# Editing a minibinder against an anticodon-binding domain

Our target is an anticodon-binding domain-containing protein from Verrucomicrobiota.

Here is the target sequence: MFSPRFRIEHYAGNFPLWLAPDQVRVITLNDDEALINYAKPIVAELRANMVRVDADYSATPFKAKISNAEQLRIHTMLVIGGRDMEAGQVSVRLHHGGPQGAKPKAEVVAEILAAIKERRA

And here is the starting minibinder: DRKLVNETQEDLIDYQNELTDNYAYFIKTGNYGLKDFIMFAKDKRDLKKDRKKTLKELRKKGISKDDVDSIDMLFADALEQLSAILMVLS

This is the structural model for those sequences.
Amino acid sequence: MFSPRFRIEHYAGNFPLWLAPDQVRVITLNDDEALINYAKPIVAELRANMVRVDADYSATPFKAKISNAEQLRIHTMLVIGGRDMEAGQVSVRLHHGGPQGAKPKAEVVAEILAAIKERRA
Amino acid sequence: DRKLVNETQEDLIDYQNELTDNYAYFIKTGNYGLKDFIMFAKDKRDLKKDRKKTLKELRKKGISKDDVDSIDMLFADALEQLSAILMVLS
């Protein structure tokens, strides 16, 4: 498992999105197949646009998923519950900002791509 | 009960999203007064009580420590959001 510790110490572990070694993690509330199937196209679209994205579709309890992402300094977490799926939304969570609200999935993807392209802080 | 845990988590996430919308509205518009402060202060007190009651009932039902902790984290996050709203409204 790779972690460039010297880069983390330079930024105190608070990389801006465009520079973060691990930019986005898509996290399902549980391992329900419907949630996973909803999440996969989102991951694929981000990855196709060169976003460093992975996913946590496991049955692991939600707090443990969040704690793991925070320990790895994942900049942006896209949380997907059943109600998010039904509404075509994702719940956005930032490493240092916490919950940011629900947004349509297309809007979230566009905002992530724009933030990276513009090298936002 | 996995269904109970899932529904409780989704209720709290929905609430957090609502608080985010409220915060954004107050920051963007400045449209608030004493009535808003009183309402959210009551909401914060109510959520603290609901947190204690909910965790007690989940533990009584034998819900796993890990799932109880997940729900507790969501309560804590919502309480931080309410504190931020109250800071803006004060």

Every structure and binding outcome we discuss is computed rather than measured.

## Q9S + Q16M + D67Y + D69Y

With these four edits, predicted binding suffers badly. In the starting design, binder Q16 rests against target P99, while Q9 grazes target L29 and F62, and D67 and D69 graze target P61 and K63. The mutant cannot be placed reliably on the target. Perhaps two tyrosines crowd this edge, but we cannot single out an edit. The starting design remains the running best.

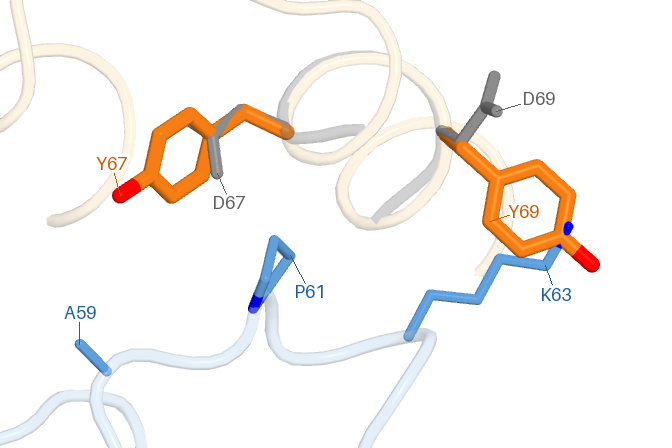
D67Y + D69Y, laid onto the earlier pose near target A59, P61 and K63, with old side chains gray, new ones orange and target residues blue. In every panel, a dashed line is a polar contact in that particular model; the text follows the consensus of the predictions, so the two can differ.

## E10Q + N17S + S70Y + M73W

Following these edits, the modelled complex is less stable, and its arrangement is uncertain. Binder E10 gives up the charge that pairs with target R83, and serine may be too short to copy N17's hydrogen bonds to target S91 and A102. Large rings also replace S70 and M73, which already touch target F62 and K63. We set this mutant aside.

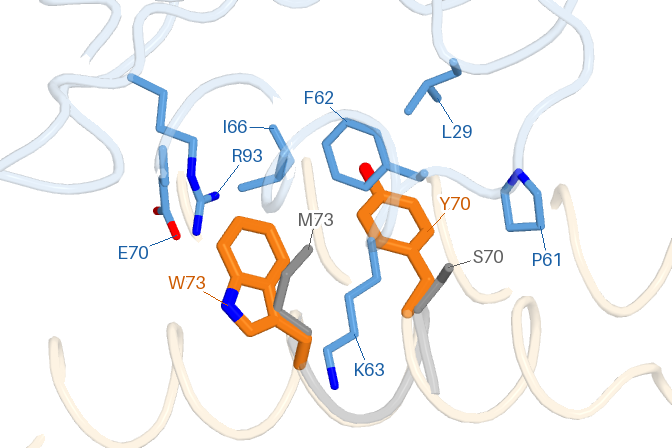
S70Y + M73W, overlaid on the earlier pose beside target F62, K63 and I66.

## Q9V + D11E + I13L + S70Y

This mutant is predicted to underperform the running best by a wide margin, and it yields no dependable complex. D11E keeps an acid for target R83, and I13L keeps a hydrophobic group for target L29. Tyrosine is a bigger departure from the small S70, which hydrogen-bonds to the target backbone. That makes S70Y a suspect, though untested alone. We keep none of these edits.

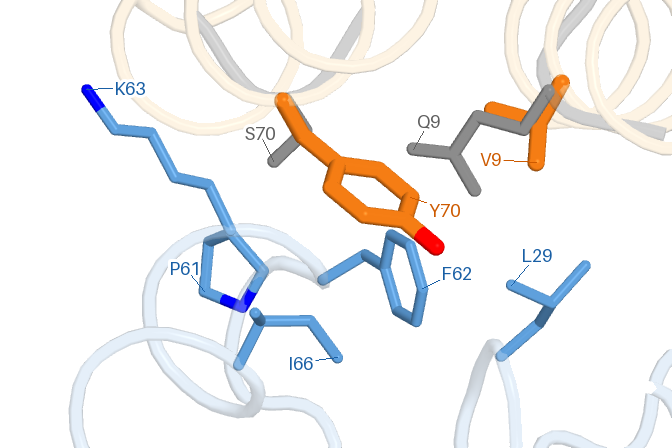
S70Y + Q9V, superimposed on the earlier pose near target L29, F62 and K63.

## N17V + T20V + D69W + L74W

Following these edits, we expect the target to be bound far worse than by the running best. We have no trustworthy new contacts to inspect. Still, valine cannot supply the side-chain hydrogen bonds that N17 offers target S91 and A102, and tryptophan may not fit where binder L74 meets target F62. We stay with the starting design.

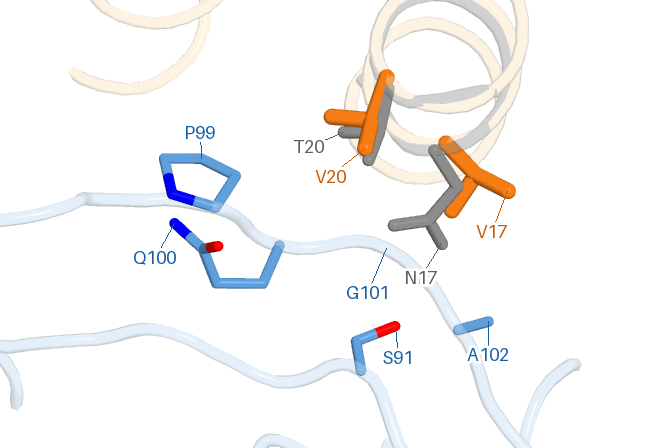
N17V + T20V, laid onto the earlier pose by target S91, Q100, G101 and A102.

## E10D + D14E

If we introduce this pair, the computed verdict is improvement. Beforehand, binder E10 lies against target L29, G81 and R83, hydrogen-bonds to the backbone of G82 and R83, and forms a salt bridge with R83. The shorter D10 keeps only the G82 bond and contact with R83. The longer E14 preserves D14's salt bridge to that arginine. The acids may sit more comfortably this way, but the contacts do not explain the gain. This becomes the running best.

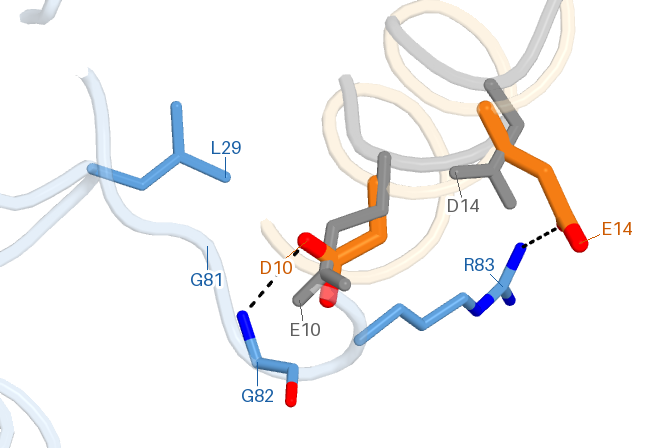
E10D + D14E beside target L29, G81, G82 and R83.

## Q9L + T20A

Once these edits are made, the binder is predicted to hold the target about as before. Leucine touches target L29, just as glutamine does. Alanine keeps threonine's contact with target Q100 but no longer reaches G101, and binder D77 slips away from target P99. Both edited positions seem tolerant, but without a gain we leave the running best alone.

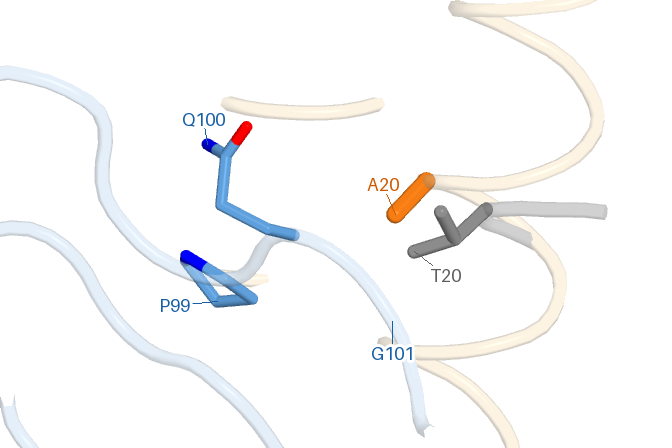
T20A next to target P99, Q100 and G101.

## N17D + D66I + D67T + S70D

As for this combination, predicted binding suffers severely, leaving no credible placement. In the running best, N17 and S70 both hydrogen-bond to the target backbone. Aspartate is normally charged and cannot donate a side-chain hydrogen bond, so it may suit neither site. D66I and D67T also change the surface facing target P61, so the cause stays open. We discard the set.

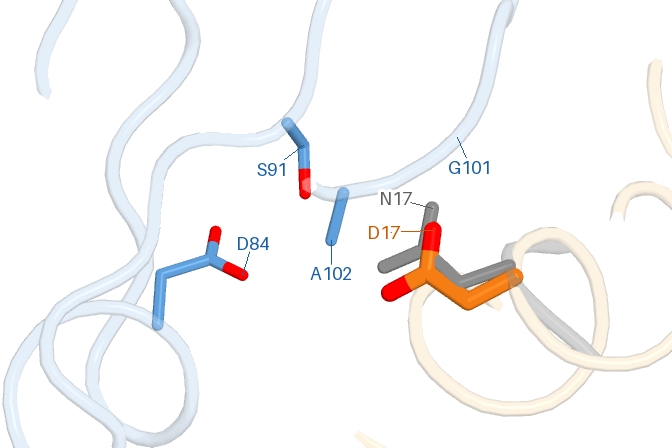
N17D, overlaid on the earlier pose among target D84, S91, G101 and A102.

## Q9M + A24R + N31D + D77E

Following these edits, the modelled complex is more stable. Binder A24 has no lasting contact, whereas the long R24 hydrogen-bonds to target Q100, including its backbone. M9 still leans on target L29, and E77 keeps the salt bridge to target R93 and the contact with P99. Binder position 31, in a loop, stays off the interface.

Elsewhere, binder S70 and L74 lose their packing against target K63 and F62, respectively. The new reach to Q100 plausibly outweighs that, though no mutant isolates it. All four edits join the running best.

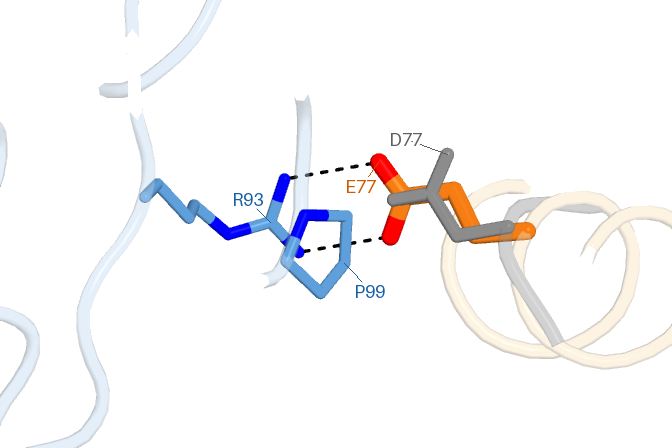
D77E with target R93 and P99.

## R2N + M9T + Q16R + D66F

On assessment, this mutant is predicted to fall far short of the running best, and its position on the target is unresolved. R2N removes the charge behind a salt bridge to the target's D31. Q16R puts a positive charge near target R93, which may repel it. The side chains meeting target L29 and P61 change too, so several causes are possible. Nothing carries forward.

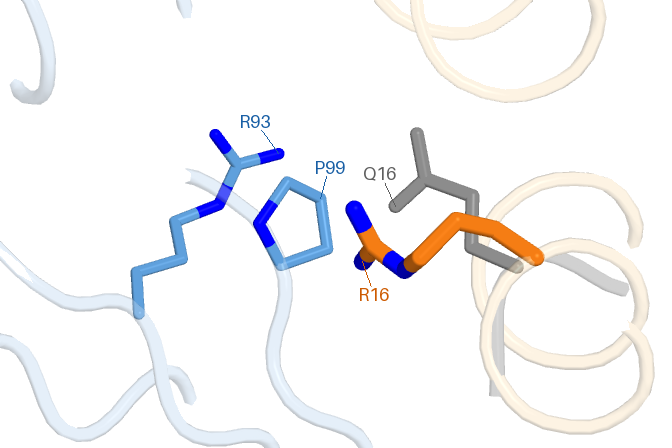
Q16R, superimposed on the earlier pose near target R93 and P99.

## R2A + S70T

Following this pair, we expect the target to be held much more weakly than by the running best. Alanine loses the salt bridge to target D31. Threonine presses against target F62 and K63, keeping serine's backbone hydrogen bond to K63 but losing the one to F62. Binder M73 also parts from target I66. Even an extra methyl group may disturb this patch, although the lost salt bridge could matter as much. We keep neither edit.

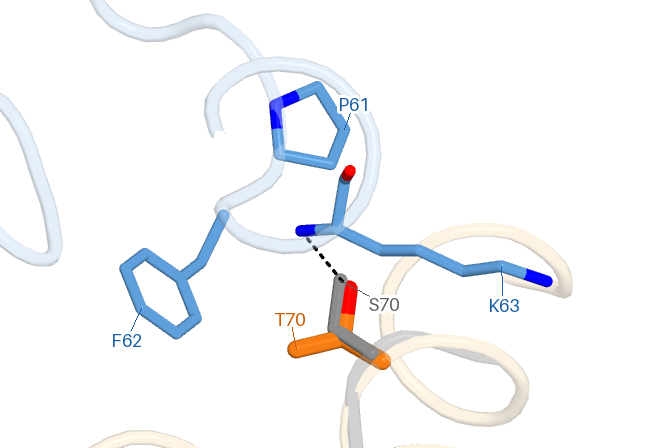
S70T against target P61, F62 and K63.

## R2E + D66N + S70E + M73K

If these edits go in, the predicted verdict is severe impairment, with no reliable bound structure. R2E turns the partner of target D31 into a like charge. S70E brings a larger, charged group up to the target backbone, and M73K puts a charge where methionine meets target F62, K63 and I66. Any of these could be costly. The running best stands.

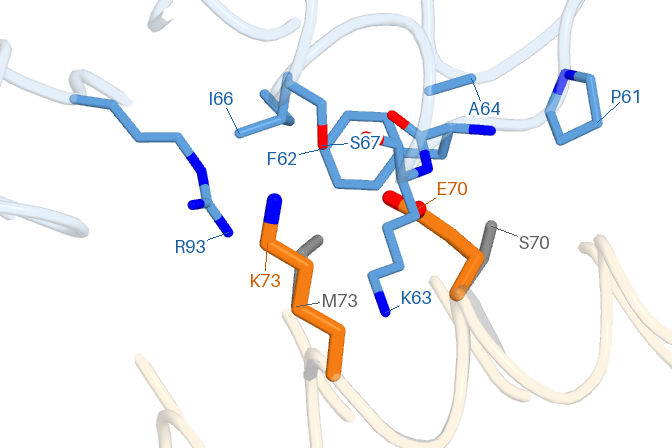
M73K + S70E, laid onto the earlier pose near target F62, K63 and I66.

## I13N + N17R

Once we make these changes, the binder is predicted to bind far more loosely, and we cannot trust its placement. Binder I13 normally covers target L29, a hydrophobic surface that asparagine probably suits poorly. Arginine may be too long for the spot N17 occupies among target S91, G101 and A102. We drop both edits.

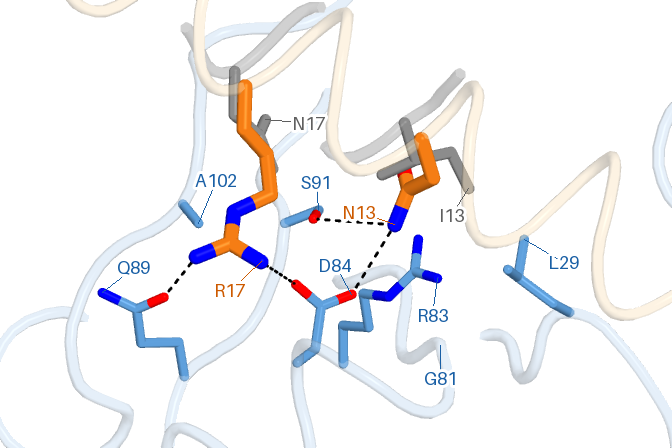
N17R + I13N with target L29, D84, S91 and A102.

## T20A + I38K + K61R + A76S

With this set, predicted binding improves. A20 again keeps its contact with target Q100 and gives up G101. Binder positions 38 and 61 on helix 2, and 76 on helix 3, make no sustained target contact before or after. The unedited binder Q81 now settles against target P99.

Since T20A brings no gain alongside Q9L, the benefit may be indirect, perhaps through how the helices sit; the contacts do not settle it. This mutant becomes the running best.

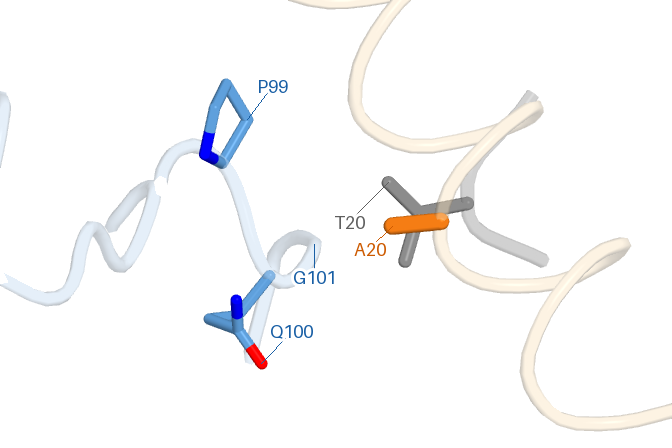
T20A alongside target P99, Q100 and G101.

## D10E + E14D

Following this return to the original acids, the modelled complex is about equally stable. Binder E10 regains contact with target L29 and the backbone of R83, while D14 maintains the salt bridge to R83. Meanwhile, binder N6 loses its hydrogen bond to target N30, and N17 loses its bond to target A102. These changes may cancel, and the earlier advantage of D10 and E14 seems to depend on context. We keep the running best.

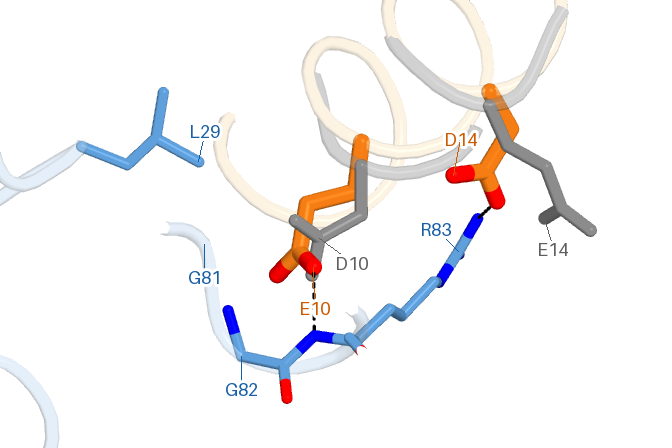
D10E + E14D beside target L29, G82 and R83.

## N17I + M73V + L74F + Q81K

This mutant is predicted to trail the running best by a long way, and no convincing complex emerges. Isoleucine cannot make N17's side-chain hydrogen bonds. Valine may lack M73's reach across target F62, K63 and I66. The other edits add bulk near target F62 and charge near P99, so we cannot apportion the loss. None is kept.

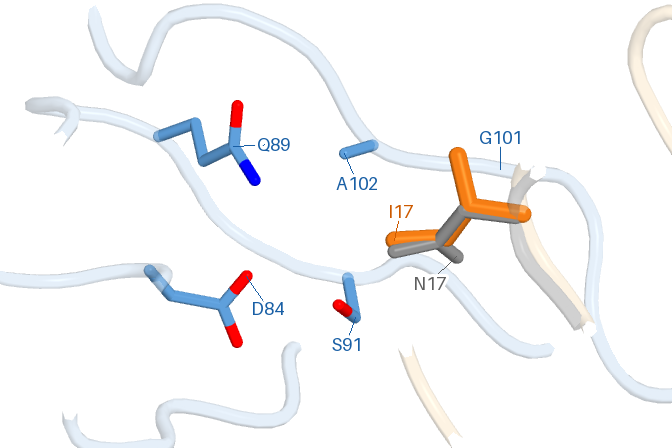
N17I, overlaid on the earlier pose near target S91, G101 and A102.

## M9Q + E14R

Following these edits, we expect the target to be bound far less well than by the running best. Binder R14 still touches target R83, but a salt bridge has become a meeting of positive charges. Q9 only brushes target L29 and F62, where M9 makes firm contact. Binder I13 and L74 gain contact with target F62, while N17 loses its bond to target A102. Because earlier running bests carry Q9, the charge reversal is the likelier cause. We keep neither edit.

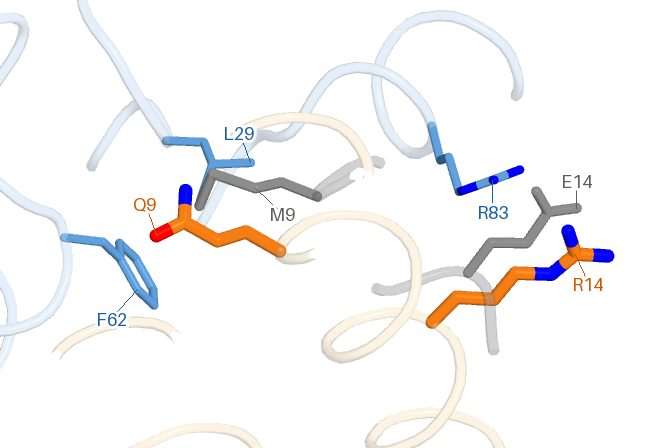
M9Q + E14R with target L29, F62 and R83.

## Q9M + E10D + D14E + T20A + A24R + N31D + I38K + K61R + A76S + D77E

Together, these retained edits give the best design overall. It is predicted to bind far better than the starting design, and its interface is modelled with confidence.

Here is its sequence: DRKLVNETMDDLIEYQNELADNYRYFIKTGDYGLKDFKMFAKDKRDLKKDRKKTLKELRKRGISKDDVDSIDMLFSEALEQLSAILMVLS

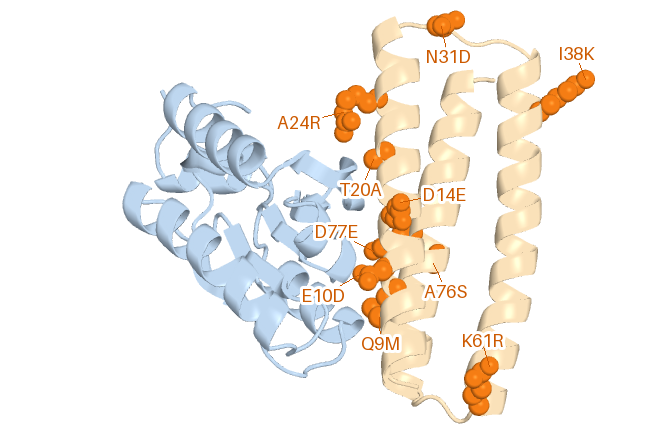
The whole final complex, with the target pale blue, the binder pale orange and side chains that differ from the start as orange spheres.

So what does this target want from a binder? Along helix 1, the predictions favor acids at positions 10, 11 and 14 around target R83, with charge apparently mattering more than length. They favor hydrophobic M9 and I13 against target L29, though position 9 allows some variety. They also favor keeping N17 for target S91 and A102: every mutant that replaces it fares worse, albeit always with other edits. Binder R2, N6 and R24 add polar links to target D31, N30 and Q100, respectively, and alanine suffices at position 20.

Along helix 3, the predictions favor a small serine at 70 against the backbone of target F62 and K63, a flexible methionine at 73 reaching target F62 and I66, and an acid at 77 for target R93. Binder D66 and Q81 flank these, touching target P61 and P99.

Most of this evidence comes from combined edits. With that caution, the predictions argue against positive charges facing target R83 or R93, extra bulk or charge at binder position 70, and polar replacements for binder I13 and M73.